Side-chain requirements of a minibinder against an MscS domain protein

The target is a bacterial mechanosensitive ion channel MscS C-terminal domain-containing protein, modelled with this sequence: MFIPTSVTIGYDAPWRQVQSLLLLAAERTPGLRKEPKPVVLQASLEDFYVKYTLLVCLERQQSRPFVFHALHANIQDLFNEYGVQIMSPNYVLDPAAPKVVAKKDWFAAPAHPDPPSGSSQQP

The starting minibinder has 93 residues: SERERLFRELVAVFREMLRQGREAVKRHPGLKDLRDAFENLKLVFNQLQMMRDVEPVITVFRHYIPYFADNPAVSPSIKNLMRRILALAEALS

Modelled complex:
Amino acid sequence: MFIPTSVTIGYDAPWRQVQSLLLLAAERTPGLRKEPKPVVLQASLEDFYVKYTLLVCLERQQSRPFVFHALHANIQDLFNEYGVQIMSPNYVLDPAAPKVVAKKDWFAAPAHPDPPSGSSQQP
Amino acid sequence: SERERLFRELVAVFREMLRQGREAVKRHPGLKDLRDAFENLKLVFNQLQMMRDVEPVITVFRHYIPYFADNPAVSPSIKNLMRRILALAEALS
């Protein structure tokens, strides 16, 4: 069963980069099936952005909330790392600067980097 | 051309499959998986028309054909249309 998740990305981001980032985020997310492979669709061309939809299959249906939490975290981290803004679907005005979070700010208090080796969040 | 004729046929068969799928979802409103599948298939159809890329069609229909093979909510007509869509997409790949 394919389960969708979507992001809305401005026309200023190359669509091949957006597709690659979504596929890479899926590849880095434990609990997603490799077969069938994840599918990226440019679902619609809107006034201010393109709606991209990522279709994935879960290894275990019961893990959906935990896997999608990790998938959405990986999507946000990758798009921030490459400087690609995720836009609001109710957008009315372009911001003066891109709404991205620099890597130095990923762990603003009270967040902390995970300790090295052997620590992880698991379902 | 033959490729253009096959593509027009693929779009027409896919559109009819989606029409019948919407009716099947209406007859079985409690089957969440059925509704979700036809919502996903509509997205694939939209991209097919925009990008003319058949690879998502092949990937998705190879999954859904066996997934619904024994589901009585999916009519024999819909199952036949799905097989035709896959065959047309493979011929265009």

The site centres on target strand residues V39 to L45, T53 and L55, together with the N-terminal M1 and F2 and the helical residues W15 and R64. The binder meets it with helices 2 and 3. All structures and binding effects here are computational estimates, and none has been tested by experiment. Each mutant is made from and compared with the template, the best design so far.

1. A37E+V60A alters binder A37, which grazes target M1 from helix 2, and V60, which rests on target F2 from helix 3. The predicted effect is strongly negative, and no reliable complex emerges. Adding charge beside methionine and removing nonpolar surface beside phenylalanine could each be costly, but their effects cannot be separated.

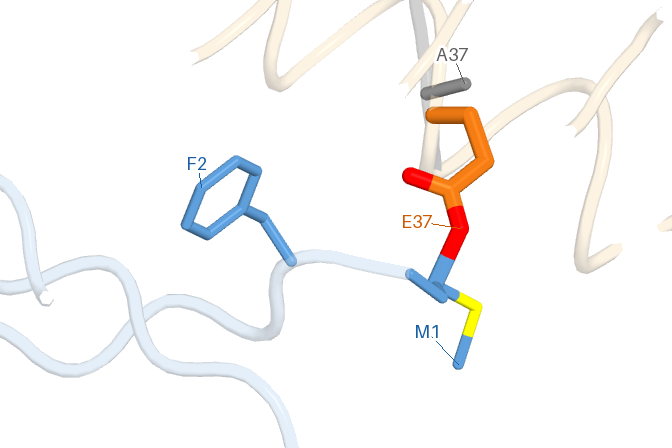
A37E near target M1 and F2, with the old side chain gray, the new one orange and target residues blue. In every panel, a dashed line is a polar contact in that particular model; the discussion ignores those that don't recur across predictions.

2. In L43F+Y64W, the helix 2 leucine lying against target T53 and the helix 3 tyrosine covering target M1 and F2 both grow larger. This mutant is expected to be a much weaker binder. It cannot be placed with confidence, possibly because one or both rings exceed the available space.

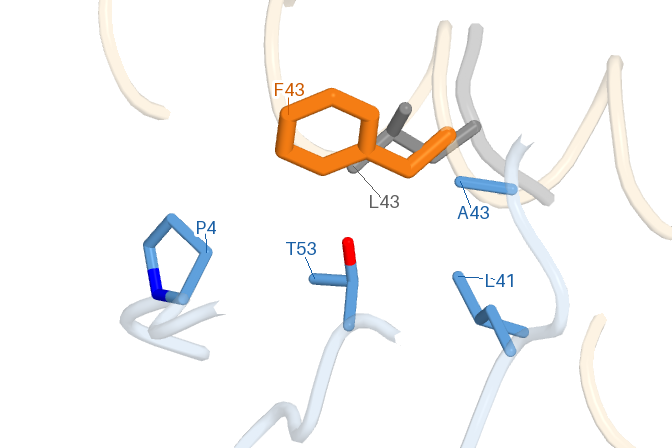
L43F among target P4, L41, A43 and T53.

3. V44P replaces a helix 2 valine in light contact with target L41 and L55. The predicted effect is large and negative, leaving the binding mode undefined. Proline lacks the amide hydrogen needed for helical hydrogen bonding, so it probably distorts the helix that presents binder N40, L43 and Q47.

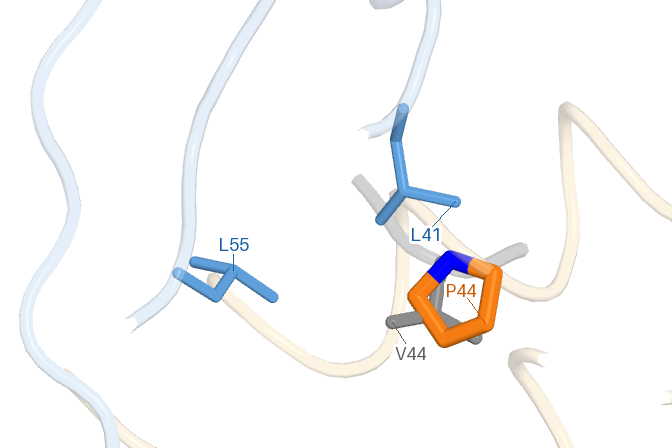
V44P beside target L41 and L55.

4. Y64R+Y67S removes two helix 3 tyrosines, both touching target M1 and the first also target F2. Much weaker binding is expected, and the modelling yields no dependable arrangement. A charged chain and a small polar group are likely poor substitutes for rings that shelter these hydrophobic residues.

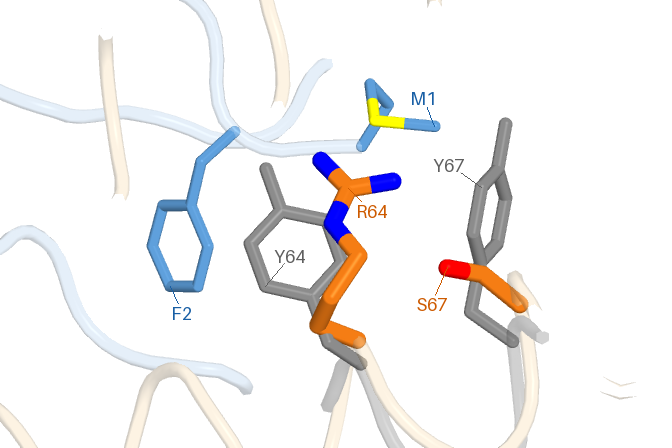
Y64R+Y67S with target M1 and F2.

5. M51K+N71S changes a helix 2 methionine that lies against target W15 and a loop asparagine with no persistent target contact. The predicted effect is positive, and this mutant becomes the template. Binder K51 only brushes target W15 and Q42, while S71 has no steady partner. These contacts do not explain the gain, which cannot be assigned to either mutation alone.

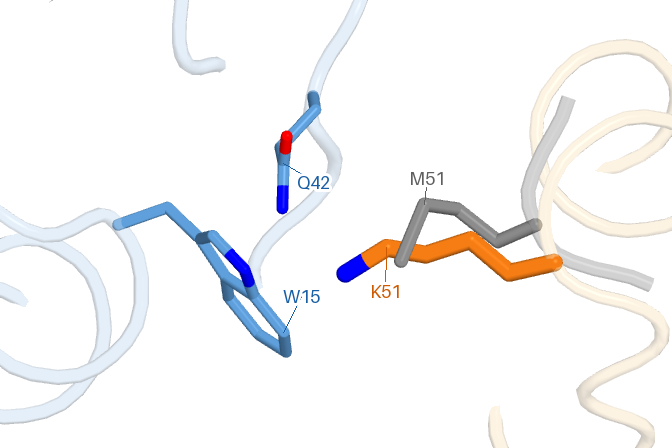
M51K next to target W15 and Q42.

6. D36I+H63W affects binder D36, which skims target M1 from helix 2, and H63 in helix 3, which hydrogen-bonds to the target M1 backbone and contacts M1, F2 and P36. A weaker binder is expected. Binder I36 settles against target M1 and W63 additionally reaches target C57, but the hydrogen bond disappears. Binder P56 and Y64 also lose target V39 and M1, respectively. The added hydrophobic surface apparently fails to repay these losses.

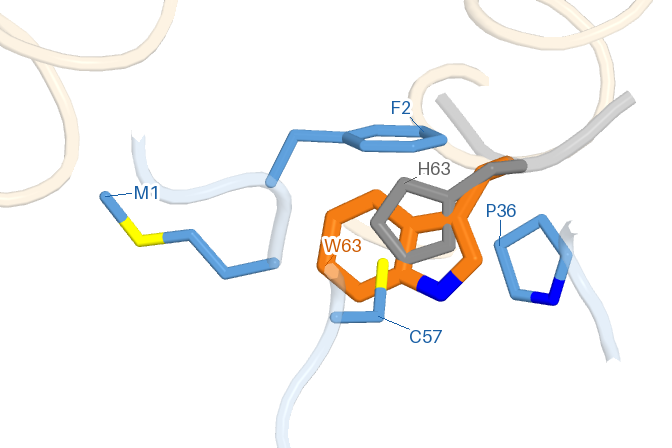
H63W with target M1, F2, P36 and C57.

7. D33Y+D36E replaces two helix 2 aspartates, D33 resting on target M1 and D36 just reaching it. Here the predicted effect is negative. Binder E36 contacts target M1 and P4 and forms a salt bridge with target R64, while binder A37 gains packing on M1 and K51 a hydrogen bond to target Q42. However, Y33 hardly meets M1, and binder P56 and Y64 again lose target V39 and M1, which may outweigh the gains.

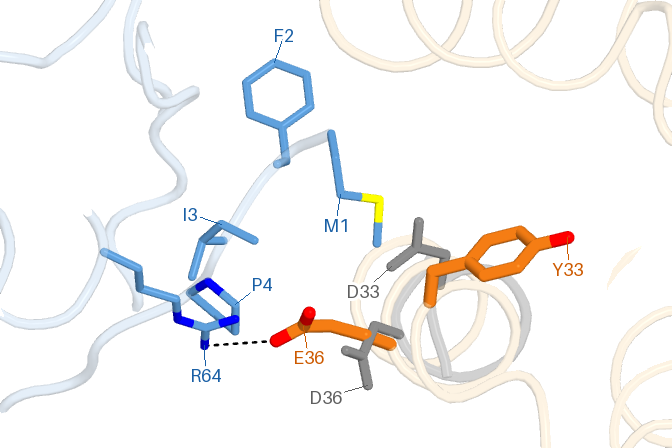
D33Y+D36E near target M1, F2, P4 and R64.

8. V60W puts tryptophan in place of the binder valine that contacts target F2. The mutant is expected to bind much more weakly. No trustworthy complex is obtained, suggesting that the space bordered by target F2, V39 and L55 cannot hold an indole ring.

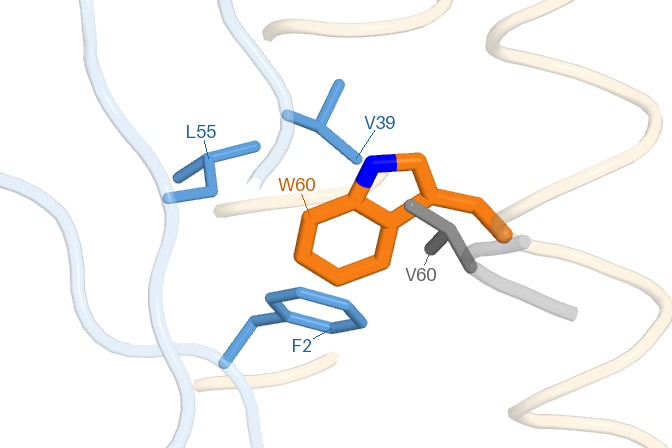
V60W among target F2, V39 and L55.

9. A87S changes a helix 4 alanine that has no lasting contact with the target. Predicted binding is essentially unchanged, and the mutation is not retained. Serine likewise finds no partner, as is reasonable for a position away from the interface.

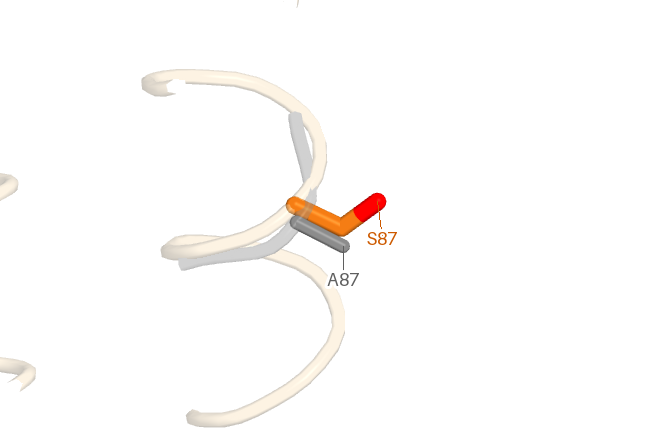
A87S, with no target residue near enough to be drawn.

10. Q47H exchanges a helix 2 glutamine that lies on target L41 and hydrogen-bonds to the backbone of target Q42. The predicted effect is strongly positive, and H47 joins K51 and S71 in the template. Histidine keeps both interactions, while binder M50 gains packing against target A43 and S44, and K51 against target Q42. The more rigid ring may satisfy the backbone while seating helix 2 better along the strand.

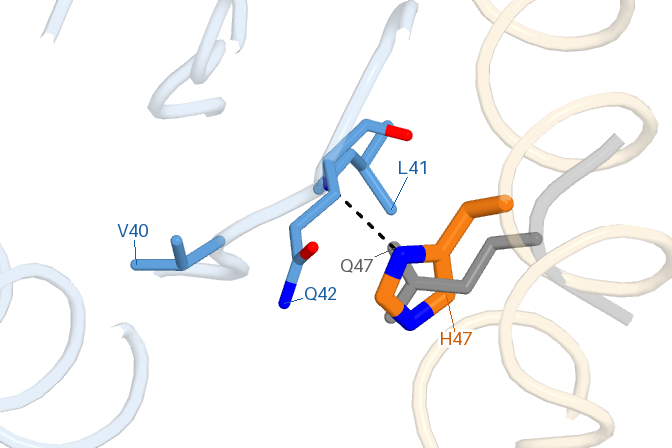
Q47H alongside target V40, L41 and Q42.

11. D33P substitutes a helix 2 aspartate that, in this template, only grazes target M1. The result is expected to be a weaker binder. Proline makes similarly marginal contact and binder D36 gains packing on M1, but binder K51 loses target W15 and Y64 loses M1. A backbone disturbance may therefore be spreading across the interface.

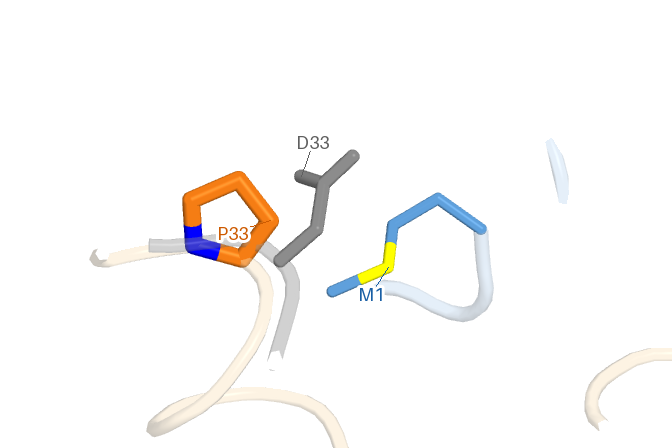
D33P beside target M1.

12. P56F replaces the helix 3 proline that sits on target V39 and L41. Its predicted effect is strongly negative. The binder adopts a different pose, with F56 against target F66 and H69. The compact proline presumably fits the original strand surface in a way that a projecting phenyl ring cannot.

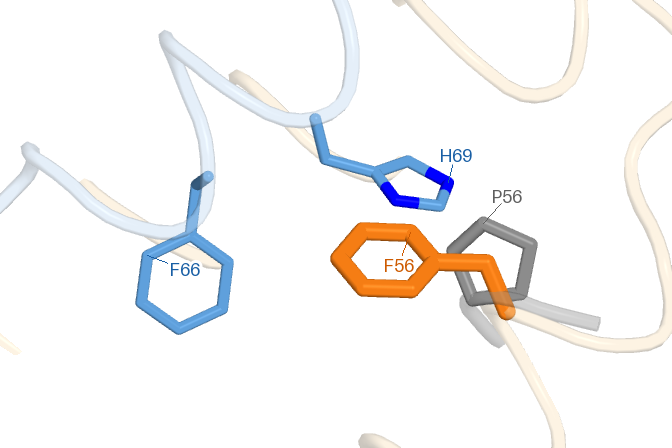
P56F with target F66 and H69, the old binder superposed on the new pose.

13. D36E+V60L lengthens binder D36, in faint contact with target M1, and V60, which leans on target F2. A much weaker binder is expected. E36 again contacts target M1 and P4 and pairs with target R64, L60 reaches target V39 and L55 as well as F2, and binder N40 gains L55. Although binder K51 loses target W15, the contacts do not readily explain so large a decline.

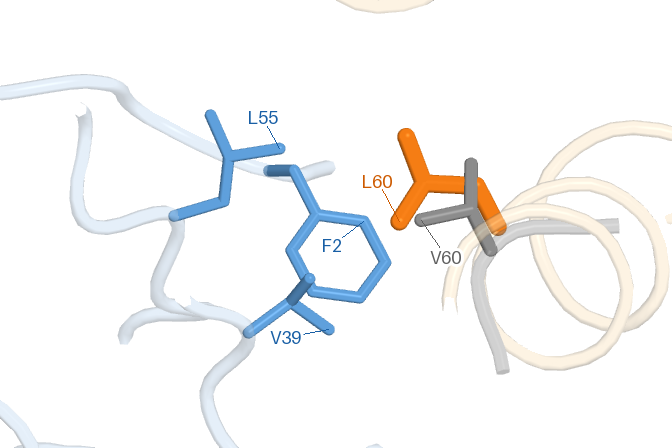
V60L among target F2, V39 and L55.

14. L43M changes the binder leucine lying against target T53. The predicted effect is about neutral, so the template keeps leucine. Methionine retains T53 and adds target A43, while binder K51 loses target W15. The position seems to tolerate a flexible nonpolar chain of similar volume.

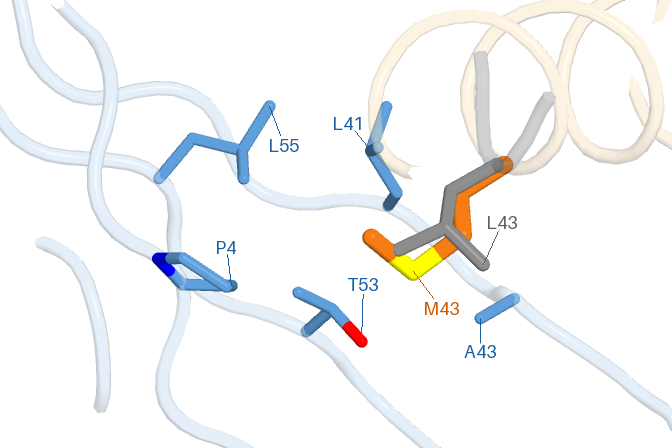
L43M with target P4, L41, A43, T53 and L55.

15. Y64K removes a binder tyrosine that covers target M1 in the template. Binding is expected to be much weaker. Lysine no longer covers M1 and scarcely reaches target F2. Together with the earlier tryptophan and arginine double mutants, this suggests a preference for an uncharged ring of about tyrosine's size.

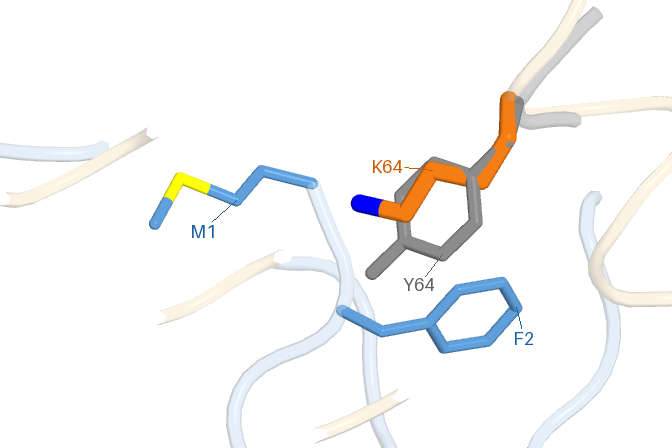
Y64K near target M1 and F2.

16. D36N+K51E neutralizes binder D36, which skims target M1, and reverses the charge of K51, which contacts target W15 and Q42. The predicted effect is large and negative. N36 lies against M1 and hydrogen-bonds to the target F2 backbone, but E51 loses W15 and only brushes Q42. A carboxylate may suit the tryptophan's surroundings less than lysine or methionine does, although neither mutation is tested alone.

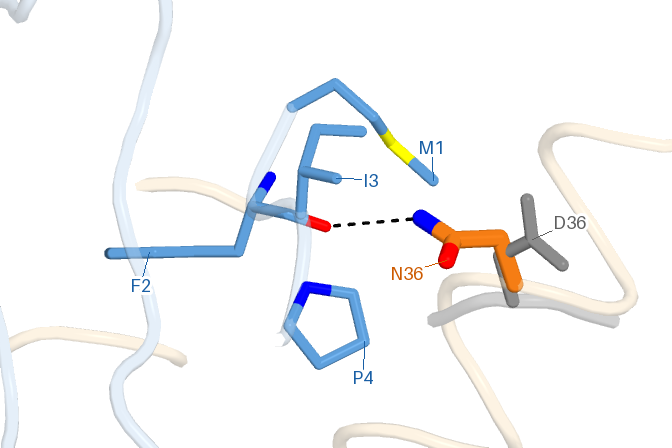
D36N beside target M1, F2, I3 and P4.

17. H47M replaces the binder histidine that rests on target L41 and hydrogen-bonds to the target Q42 backbone. This mutant is expected to be a far weaker binder, and its placement is uncertain. Unlike glutamine and histidine, methionine cannot donate a side-chain hydrogen bond, which suggests that nonpolar contact alone is insufficient here.

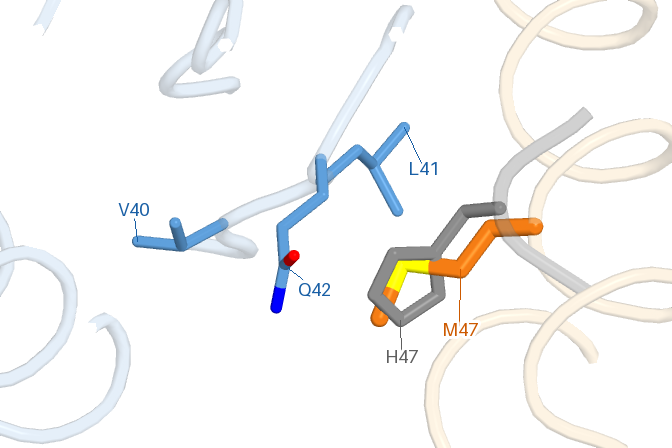
H47M alongside target V40, L41 and Q42.

18. M50Q+K51Y alters neighbours in helix 2: M50 spans target Q42 to L45, and K51 meets target W15 and Q42. A strongly negative effect is predicted. Q50 retains only L45, Y51 contacts and hydrogen-bonds to Q42 but loses W15, and binder V44 loses target L41. Reduced packing along the strand is a plausible cause, to which either mutation could contribute.

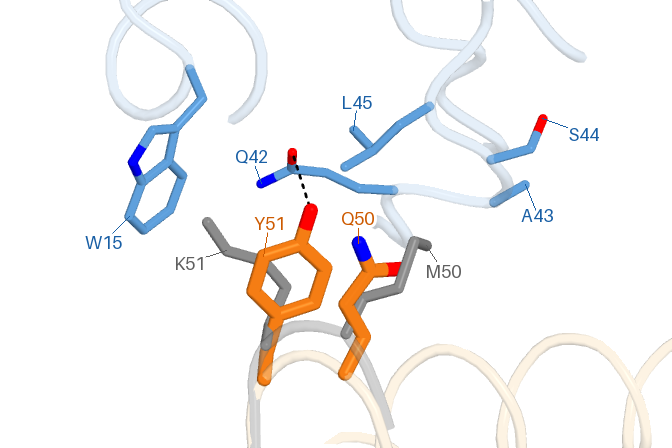
M50Q+K51Y with target W15 and Q42 to L45.

The best design overall is mutant 10, which carries Q47H+M51K+N71S. Its interface is modelled with confidence, and it is expected to be a much stronger binder than the starting design.

Its sequence is: SERERLFRELVAVFREMLRQGREAVKRHPGLKDLRDAFENLKLVFNHLQMKRDVEPVITVFRHYIPYFADSPAVSPSIKNLMRRILALAEALS

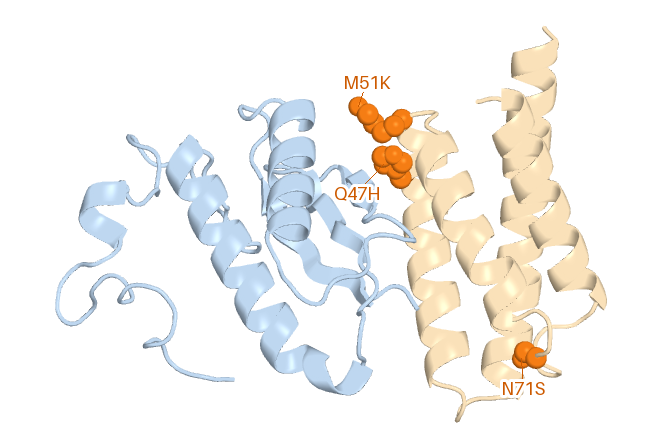
The final complex, with the target pale blue, the binder pale orange and side chains that differ from the start as orange spheres.

The predictions favor a binder that combines backbone hydrogen bonds with closely fitted packing in two regions. Along the target strands, binder position 47 does best with histidine among the residues tried, covering target L41 while bonding to the Q42 backbone. Around it, the favored binder has leucine or methionine at 43, valine at 44, methionine at 50, and the compact P56 and T59 over target V39. Lysine at 51 is supported only in combination with S71. At the target N-terminus, binder N40 and H63 bond to the backbone of F2 and M1, while V60, Y64 and Y67 shelter those side chains.

The predictions disfavor proline within helix 2, large rings at binder positions 56 and 60, positive charge at 64 and loss of hydrogen bonding at 47. Extra contacts are an unreliable guide: every replacement of binder D36 adds some, even a salt bridge, yet each belongs to a double mutant expected to bind more weakly. Preserving the fit in both regions appears to matter more than enlarging the interface.